User: The target is ribosomal silencing factor RsfS from a Bacillota bacterium: MENSAQRGAKVAARAADWRKAEDVLILKMPEIMADTEYFVICSAPTDVQVRAIVNSITGAMADEGFEILRHEGRGTTNWVLLDYGNVVVHVFLEEDRRYYDLERLWADAERIAWA
The starting antibody Fv, numbered sequentially along each chain, is: VH: QVQLQQSGPGLVKPSGTLSLTCAVSGASVSDAATWSWVRQSPGRGLEWIGGILLSEYARYSPSLKSRVTMSVDQPKNQFSLHLTSVTAADTAVYYCARGTPSSAYWGQGTLVTVSS VL: DIQLTQSPSSLSVSVGDRVTITCRASQAIDDFLAWYQQKPGKAPKLLLYAASNLASGVPSRFSGSGSGTDFTLTISSLQPEDFATYYCQHRKYESFFGGGTKVEIK

Predicted complex (target, then binder):
């Protein structure tokens, strides 16, 4: 059964993919992270593409009625965090994604199909 | 510009708890960076203790993880270190630090002595 | 766990000398290696990140090379202010430091 958080995560992932984001994935967070149910993680090779992906995600999420709570990295392209409460979206420049390696911190997290 | 200012007691009794705080200015502790603690002693050099990502996702050095916790106080823009059951081997200069791929900012250092 | 072995542990050198310090990782770490300079009583200062990129404000006489397991810091012509201890660090989601190399000016 798809709840509102999972639907939001899929909206973000599809919006990222529409703008050609690389390696788009959704992680279902373990129950000990009660405030956040899903991470959406993606990357792009250039500043221009990162900005385009962020704009696509924020537009699509707003159109679907998801309120953004926090937008970190607004003036940068290295690592942008879009916090929707129970869904957190991470958009990276590809090199920064390798450095922070968020997927490895939650390697055991379930990956959610979104296509 | 990012600045890190440390505070906390410099003397701790054996078996007690070492507690230090790092106040951040010029950036937010909720920014996408690694907020870490490092210590340095004459016999061991620099030793990474642990770090927090996104204000809540902590990783600790395997050798210390049973005794260490870190926390973030977002309203005060601070992050803290707690190390329990200390011994003389924990005497060191303790540093807080902020790391991104291209930068590192360090606090001024706090000598913590574990002594009766 | 990743172990970093620096060599040499110390050097006695003259102003103008070319200085080379090595750092070897116990397993491949791509280019996730930083170099720091530390002077007595001060916190370490970032010199290089991602093995070869100069940090802001660092003079061009400092350079770095390597990837995988073997890394080198080079000072092309040592200056009096370069007297310090140098550390390599693997930094990613976990972090490890080398044992340090003390550079003394004669």
């Amino acid at each position: 059964m798809e709840n509102s958080a999972q639907r939001g995560a899929k909206v973000a992932a599809r919006a990222a993919d529409w703008r050609k984001a690389e390696d788009v994935l959704i992680l279902k967070m373990p129950e000990i992270m009660a405030d956040t149910e899903y991470f959406v993680i993606c990357s792009a090779p250039t500043d221009v593409q990162v900005r385009a992906i962020v704009n696509s995600i924020t537009g699509a999420m707003a159109d679907e009625g998801f309120e953004i709570l926090r937008h970190e990295g607004r003036g940068t392209t290295n690592w942008v965090l879009l916090d929707y409460g129970n869904v957190v979206v991470h958009v990276f420049l590809e090199e920064d994604r390798r450095y922070y390696d968020l997927e490895r911190l939650w390697a055991d997290a379930e990956r959610i199909a979104w296509a | 510009q990012v600045q890190l200012q440390q505070s906390g007691p410099g003397l701790v009794k054996p078996s007690g708890t070492l507690s230090l705080t790092c106040a951040v200015s010029g950036a937010s502790v909720s920014d996408a960076a690694t907020w870490s603690w490092v210590r340095q002693s004459p016999g061991r050099g620099l030793e990474w203790i642990g770090g927090i990502l996104l204000s809540e996702y902590a990783r600790y050095s395997p050798s210390l993880k049973s005794r260490v916790t870190m926390s973030v106080d977002q309203p005060k823009n601070q992050f803290s270190l707690h190390l329990t059951s200390v011994t003389a081997a924990d005497t060191a200069v303790y540093y807080c630090a902020r790391g991104t791929p291209s930068s590192a900012y360090w606090g001024q250092g706090t000598l913590v002595t574990v002594s009766s | 766990d990743i172990q970093l072995t620096q060599s040499p542990s110390s050097l006695s050198v003259s102003v103008g000398d070319r200085v080379t310090i090595t750092c070897r990782a116990s397993q491949a770490i791509d280019d996730f290696l930083a170099w720091y300079q530390q002077k007595p009583g001060k916190a370490p200062k970032l010199l290089l990140y991602a093995a070869s990129n100069l940090a802001s404000g660092v003079p061009s006489r400092f350079s770095g090379s390597g990837s995988g397991t073997d890394f080198t810091l080079t000072i092309s012509s040592l200056q009096p202010e370069d007297f310090a201890t140098y550390y390599c660090q693997h930094r990613k989601y976990e972090s490890f430091f080398g044992g340090g190399t003390k550079v003394e000016i004669k």

Expert: Every structure and binding outcome here is a computed prediction, with no assay behind it.

User: The first trial pairs heavy Y57→H and G99→S. Y57 packs against target F39 and W106, while G99 grazes target Y100. True or false: these mutations would favor binding.

Expert: False; they are predicted to disfavor it. The variant has no reliable modelled pose, so contacts cannot explain the loss. The starting Fv remains the working design.

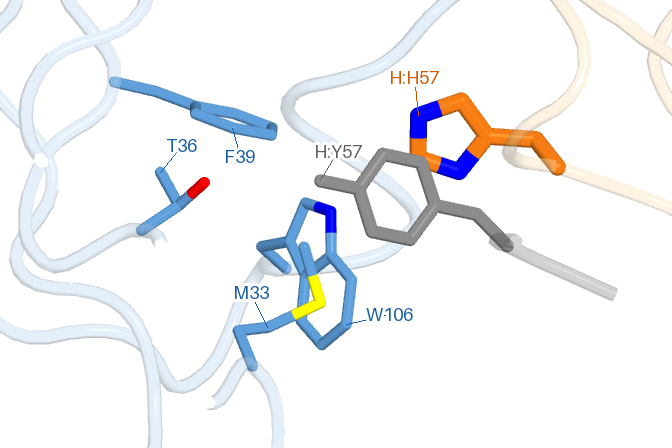
Heavy Y57→H near target M33, F39 and W106, with the old side chain gray, the new one orange and target residues blue. In every panel, a dashed line is a polar contact in that particular model; some don't hold up in repeat predictions, and the text doesn't count them.

User: Heavy S30 brushes target E72, and heavy P101 rests on target Y99 and Y100. Would a variant with S30→G and P101→R bind less well?

Expert: No, it is predicted to bind better and becomes the working design. G30 still brushes E72, while R101 packs against target E95, D96 and Y99. A long, positive side chain plausibly suits that acidic patch, though either mutation could contribute.

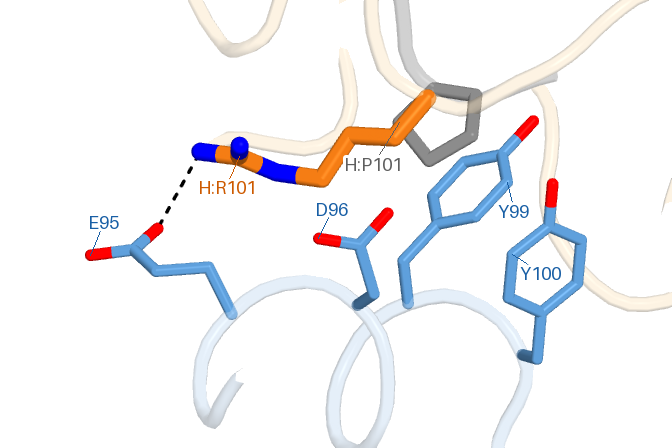
Heavy P101→R with target E95, D96, Y99 and Y100.

User: Light R91 hydrogen-bonds to and packs on target Y99. Light Y93 hydrogen-bonds to target D101 and lies against D101, R104 and L105. Do R91→S and Y93→F enhance affinity?

Expert: No, predicted affinity is comparable, and neither is kept. S91 only grazes Y99, and F93 retains just L105. New contacts may compensate: heavy T34 meets target Y100, and light E94 forms a salt bridge with target R104.

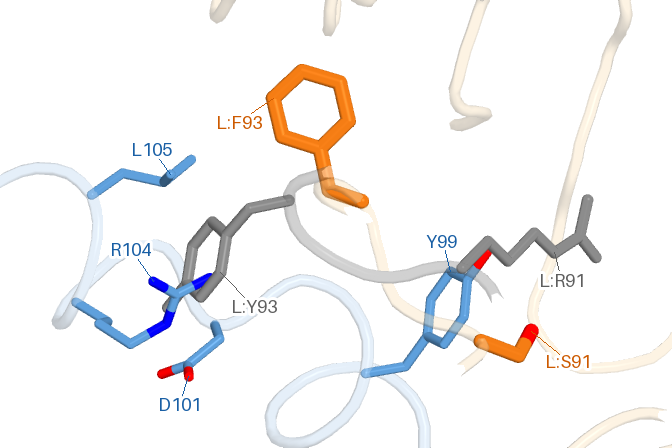
Light Y93→F and R91→S with target Y99, D101, R104 and L105.

User: Heavy A32 touches target W79, heavy E56 has no stable contact, and heavy Y57 sits against target M33, F39 and W106. How would you describe the impact of A32→G, E56→R and Y57→F?

Expert: Positive, by prediction, and all three enter the working design. R56 packs on M33 and hydrogen-bonds to its backbone, F57 keeps M33 and W106, and G32 skims target W79 and Y100. Heavy L54 also gains target H90. Better coverage around M33 may help, but no mutation is tested alone.

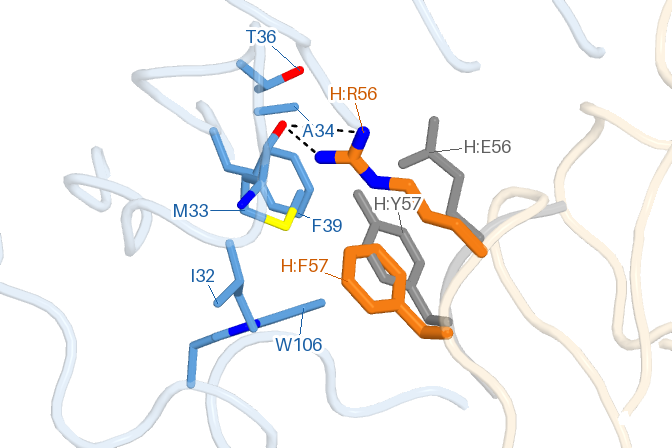
Heavy Y57→F and E56→R with target M33, T36, F39 and W106.

User: Should heavy G32→V and light K92→D go into affinity maturation? G32 skims target W79 and Y100, and K92 forms a salt bridge with target D101 while near the like-charged target R104.

Expert: No; they seem to undermine predicted binding severely. V32 packs on target W79 and L81, and D92 pairs with R104, but the D101 bridge goes, along with backbone hydrogen bonds from heavy R56 and light Y93. The new contacts apparently cannot repay those losses.

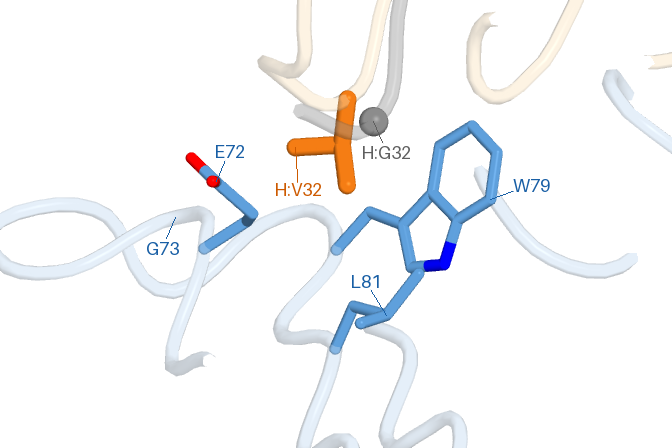
Heavy G32→V with target E72, W79 and L81.

User: Heavy F57 contacts target M33 and W106, and heavy R59 grazes target L105. True or false: F57→Y with R59→Y would favor binding.

Expert: False; the pair is predicted to disfavor it and is dropped. Y57 keeps both partners, Y59 has no lasting contact, and light Y93 loses packing and a hydrogen bond at target D101. That indirect loss may matter more than the local changes.

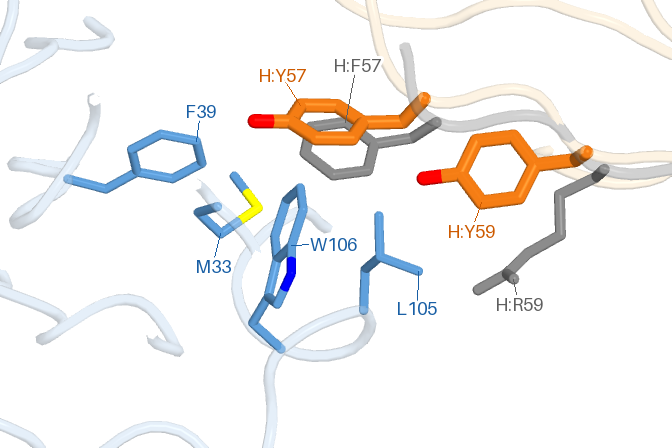
Heavy F57→Y and R59→Y with target M33, F39, L105 and W106.

User: Heavy T34 brushes target Y100. Light D31 forms a salt bridge with target R98 near the like-charged E95, and light K92 pairs with target D101. Would heavy T34→I with light D31→N and K92→G bind less well?

Expert: Yes, far less well in the prediction. I34 packs on Y100, but N31 loses contact and G92 only grazes target Y99. Giving up both light-chain salt bridges probably outweighs the added packing.

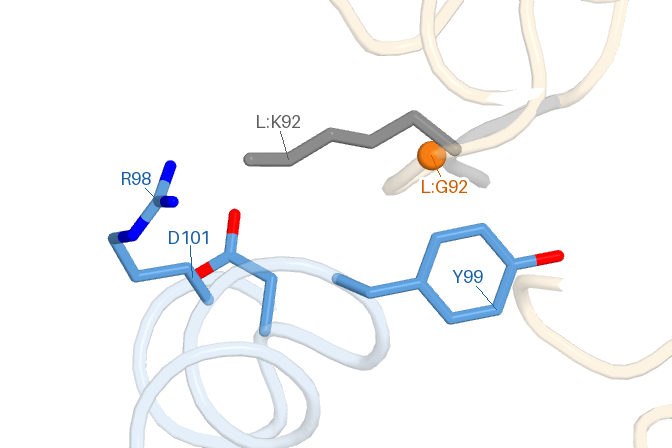
Light K92→G with target R98, Y99 and D101.

User: Heavy R56 holds target M33, light D31 pairs with target R98, and light R91 hydrogen-bonds to target Y99. Does heavy R56→K with light D31→K and R91→Y enhance affinity?

Expert: No, predicted affinity is greatly diminished. K56 trades M33 for a hydrogen bond to target T36, and Y91 packs on Y99 without hydrogen bonding. K31 makes no stable contact, and light D30 also loses its bridge to R98. That arginine likely prefers acidic neighbors.

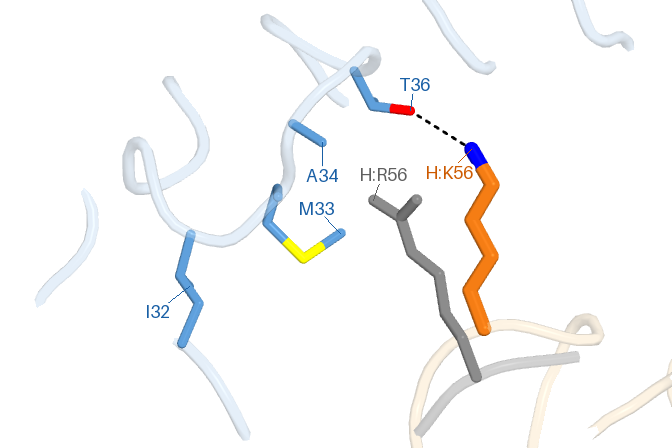
Heavy R56→K with target I32, M33, A34 and T36.

User: Heavy R101 lies against target E95, D96 and Y99. Light R91 contacts target Y99, and light Y93 spans target D101, R104 and L105. What is the impact of heavy R101→P with light R91→H and Y93→G?

Expert: Strongly negative, most likely. The prediction yields no trustworthy pose, so there are no new contacts to read. Replacing three contacting side chains together may remove too much support.

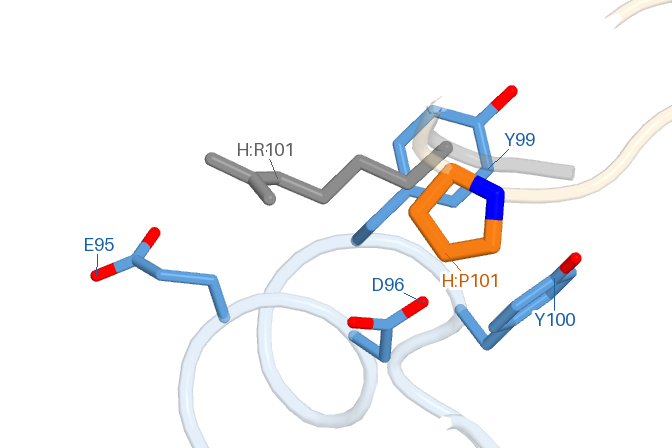
Heavy R101→P, laid onto the earlier design's pose, with target E95, D96, Y99 and Y100.

User: Should heavy S28→G, L54→V and R101→K go forward? S28 brushes target E72, L54 packs against target F39, W79 and H90, and R101 reaches target E95, D96 and Y99.

Expert: No; predicted binding falls sharply. G28 loses contact, V54 touches target W79 and L81 but not F39 or H90, and K101 keeps only Y99. Valine may be too short, and lysine may not replace arginine's broad, flat tip despite sharing its charge.

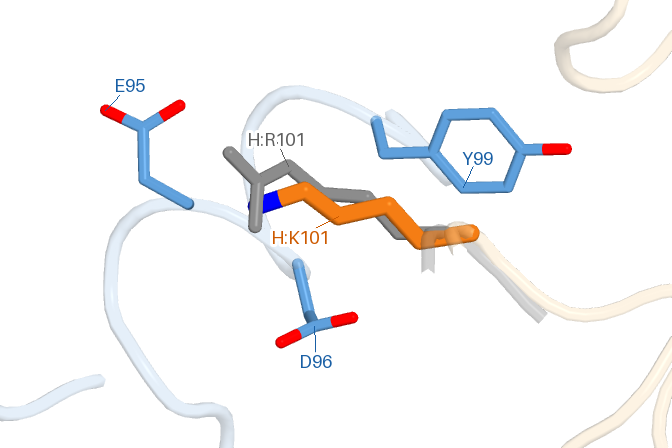
Heavy R101→K with target E95, D96 and Y99.

User: Heavy G30 skims target R70, E72 and L81, and heavy F57 touches target M33 and W106. Light Y93 packs along target D101, R104 and L105, hydrogen-bonding to D101. True or false: heavy G30→S and F57→Y with light Y93→G would favor binding.

Expert: False; they are predicted to disfavor it heavily. S30 hydrogen-bonds to E72 and Y57 adds target F39 and L105, but G93 merely brushes target Y99 and Y100, and light K92 loses its D101 bridge. Since phenylalanine at light 93 is tolerated in an earlier trial, losing the ring may be the larger cost.

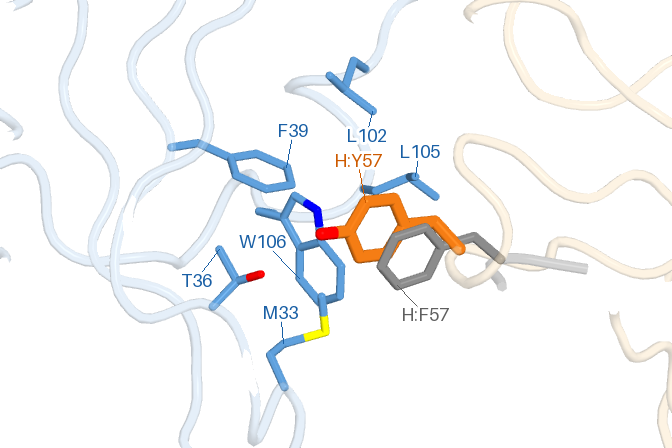
Heavy F57→Y with target M33, F39, L105 and W106.

User: Heavy T100 lightly touches target Y99 and Y100, and light K92 pairs with target D101. Would heavy T100→L with light K92→Q bind less well?

Expert: Yes, much less well, as modelled. L100 only grazes Y100, and Q92 exchanges the salt bridge for a hydrogen bond to Y99's backbone. Heavy L53 also loses its packing on Y100. Aspartate, glycine and glutamine at light 92 all accompany large losses, suggesting that its positive charge matters, though none is tested alone.

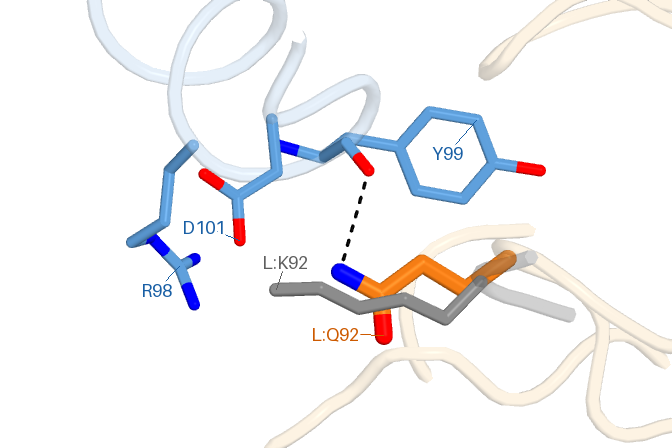
Light K92→Q with target R98, Y99 and D101.

User: Heavy G30 skims target R70, E72 and L81, and light R91 hydrogen-bonds to target Y99. Does heavy G30→S with light R91→Q enhance affinity?

Expert: No, computed affinity is much diminished. S30 brushes R70 and E72, and Q91 packs on Y99 without the hydrogen bond. Serine at light 91 also lacks that bond with no overall penalty, so the cause may lie nearby: light D30 loses its bridge to target R98, and light K92 and Y93 loosen at target D101.

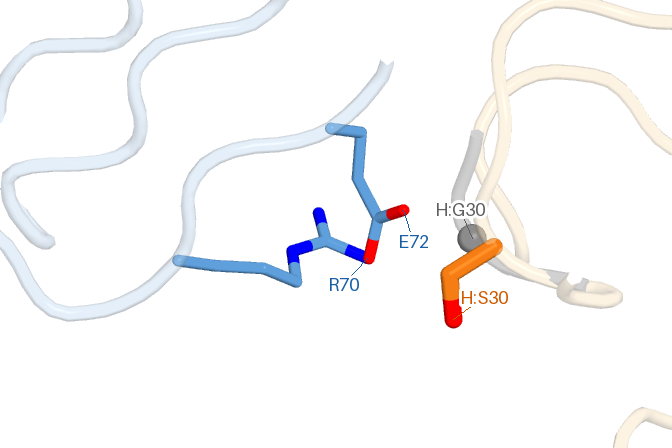
Heavy G30→S with target R70 and E72.

User: Heavy R56 packs on target M33 and bonds to its backbone, while heavy G99 grazes target Y100. How would you describe the impact of R56→G and G99→H?

Expert: Negative, most likely, in the prediction. G56 makes no stable contact, H99 only brushes target Y99 and Y100, and heavy F57 shifts from M33 to target L105. Leaving M33 uncovered is a plausible cost.

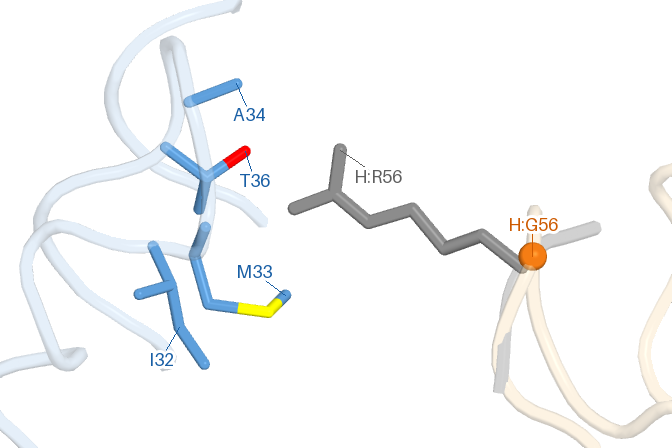
Heavy R56→G with target I32, M33, A34 and T36.

User: Should heavy T34→W and R56→H go into affinity maturation? T34 brushes target Y100, and R56 has packing and a backbone hydrogen bond at target M33.

Expert: Yes; they seem to boost predicted binding, and both join the working design. W34 packs against Y100, and H56 stays on M33 without the hydrogen bond. The large ring plausibly adds useful surface, while packing may be enough at M33. Their separate contributions are unknown.

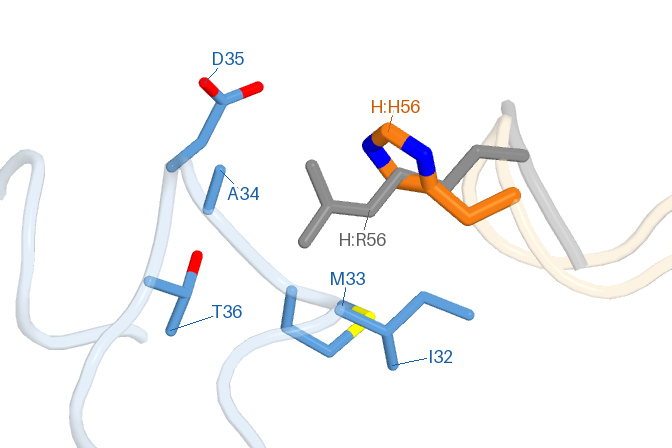
Heavy R56→H with target I32, M33, D35 and T36.

User: Heavy S55 and light L33 have no stable target contacts, and heavy T100 grazes target Y99 and Y100. True or false: heavy S55→N and T100→E with light L33→F would favor binding.

Expert: False; they are predicted to disfavor it strongly. N55 and F33 remain out of contact, E100 grazes the same tyrosines, and heavy R101 even gains a salt bridge with target D96. The contacts do not explain this loss.

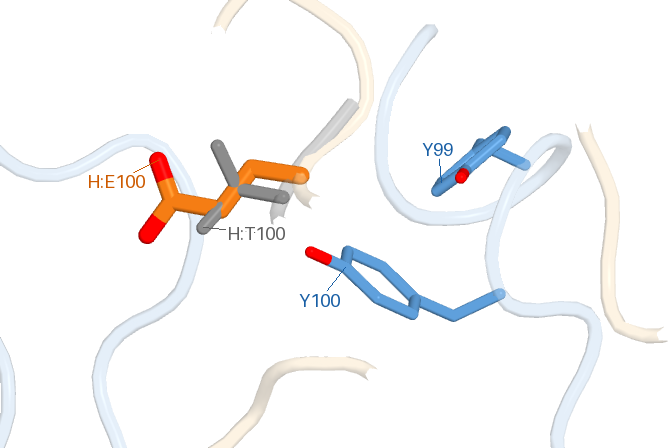
Heavy T100→E with target Y99 and Y100.

User: Which design is best overall, and what does this target want?

Expert: The best carries heavy S30→G, A32→G, T34→W, E56→H, Y57→F and P101→R, with the light chain unchanged. It is predicted to bind far better than the start, with moderate confidence in its interface: VH: QVQLQQSGPGLVKPSGTLSLTCAVSGASVGDGAWWSWVRQSPGRGLEWIGGILLSHFARYSPSLKSRVTMSVDQPKNQFSLHLTSVTAADTAVYYCARGTRSSAYWGQGTLVTVSS VL: DIQLTQSPSSLSVSVGDRVTITCRASQAIDDFLAWYQQKPGKAPKLLLYAASNLASGVPSRFSGSGSGTDFTLTISSLQPEDFATYYCQHRKYESFFGGGTKVEIK

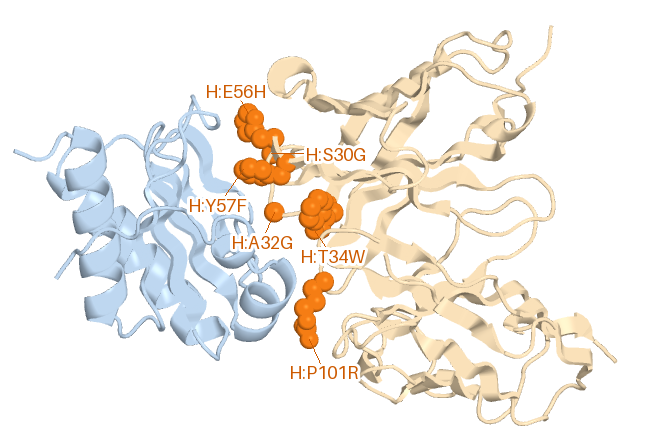
The final complex, with the target pale blue, the binder pale orange and side chains that differ from the start as orange spheres.

The predictions favor nonpolar and aromatic packing from the heavy chain: W34 on target Y100, L53 on target W79 and Y100, L54 on target F39, W79 and H90, H56 on target M33, and F57 on target W106. Glycines at heavy 30 and 32 accompany gains, and heavy S28 hydrogen-bonds to target E72.

Along the target's charged stretch, they favor complementary partners: heavy R101 by target E95 and D96, light D30 and D31 at target R98, and light K92 at target D101. Rings complete this side, with light F32 against target R98 and Y99, and light Y93 along target D101, R104 and L105.

They argue against removing those charges, shortening heavy L54, or putting glycine at heavy 56 or light 93, even when new contacts appear elsewhere. Because every trial combines mutations, each single-position preference remains an inference.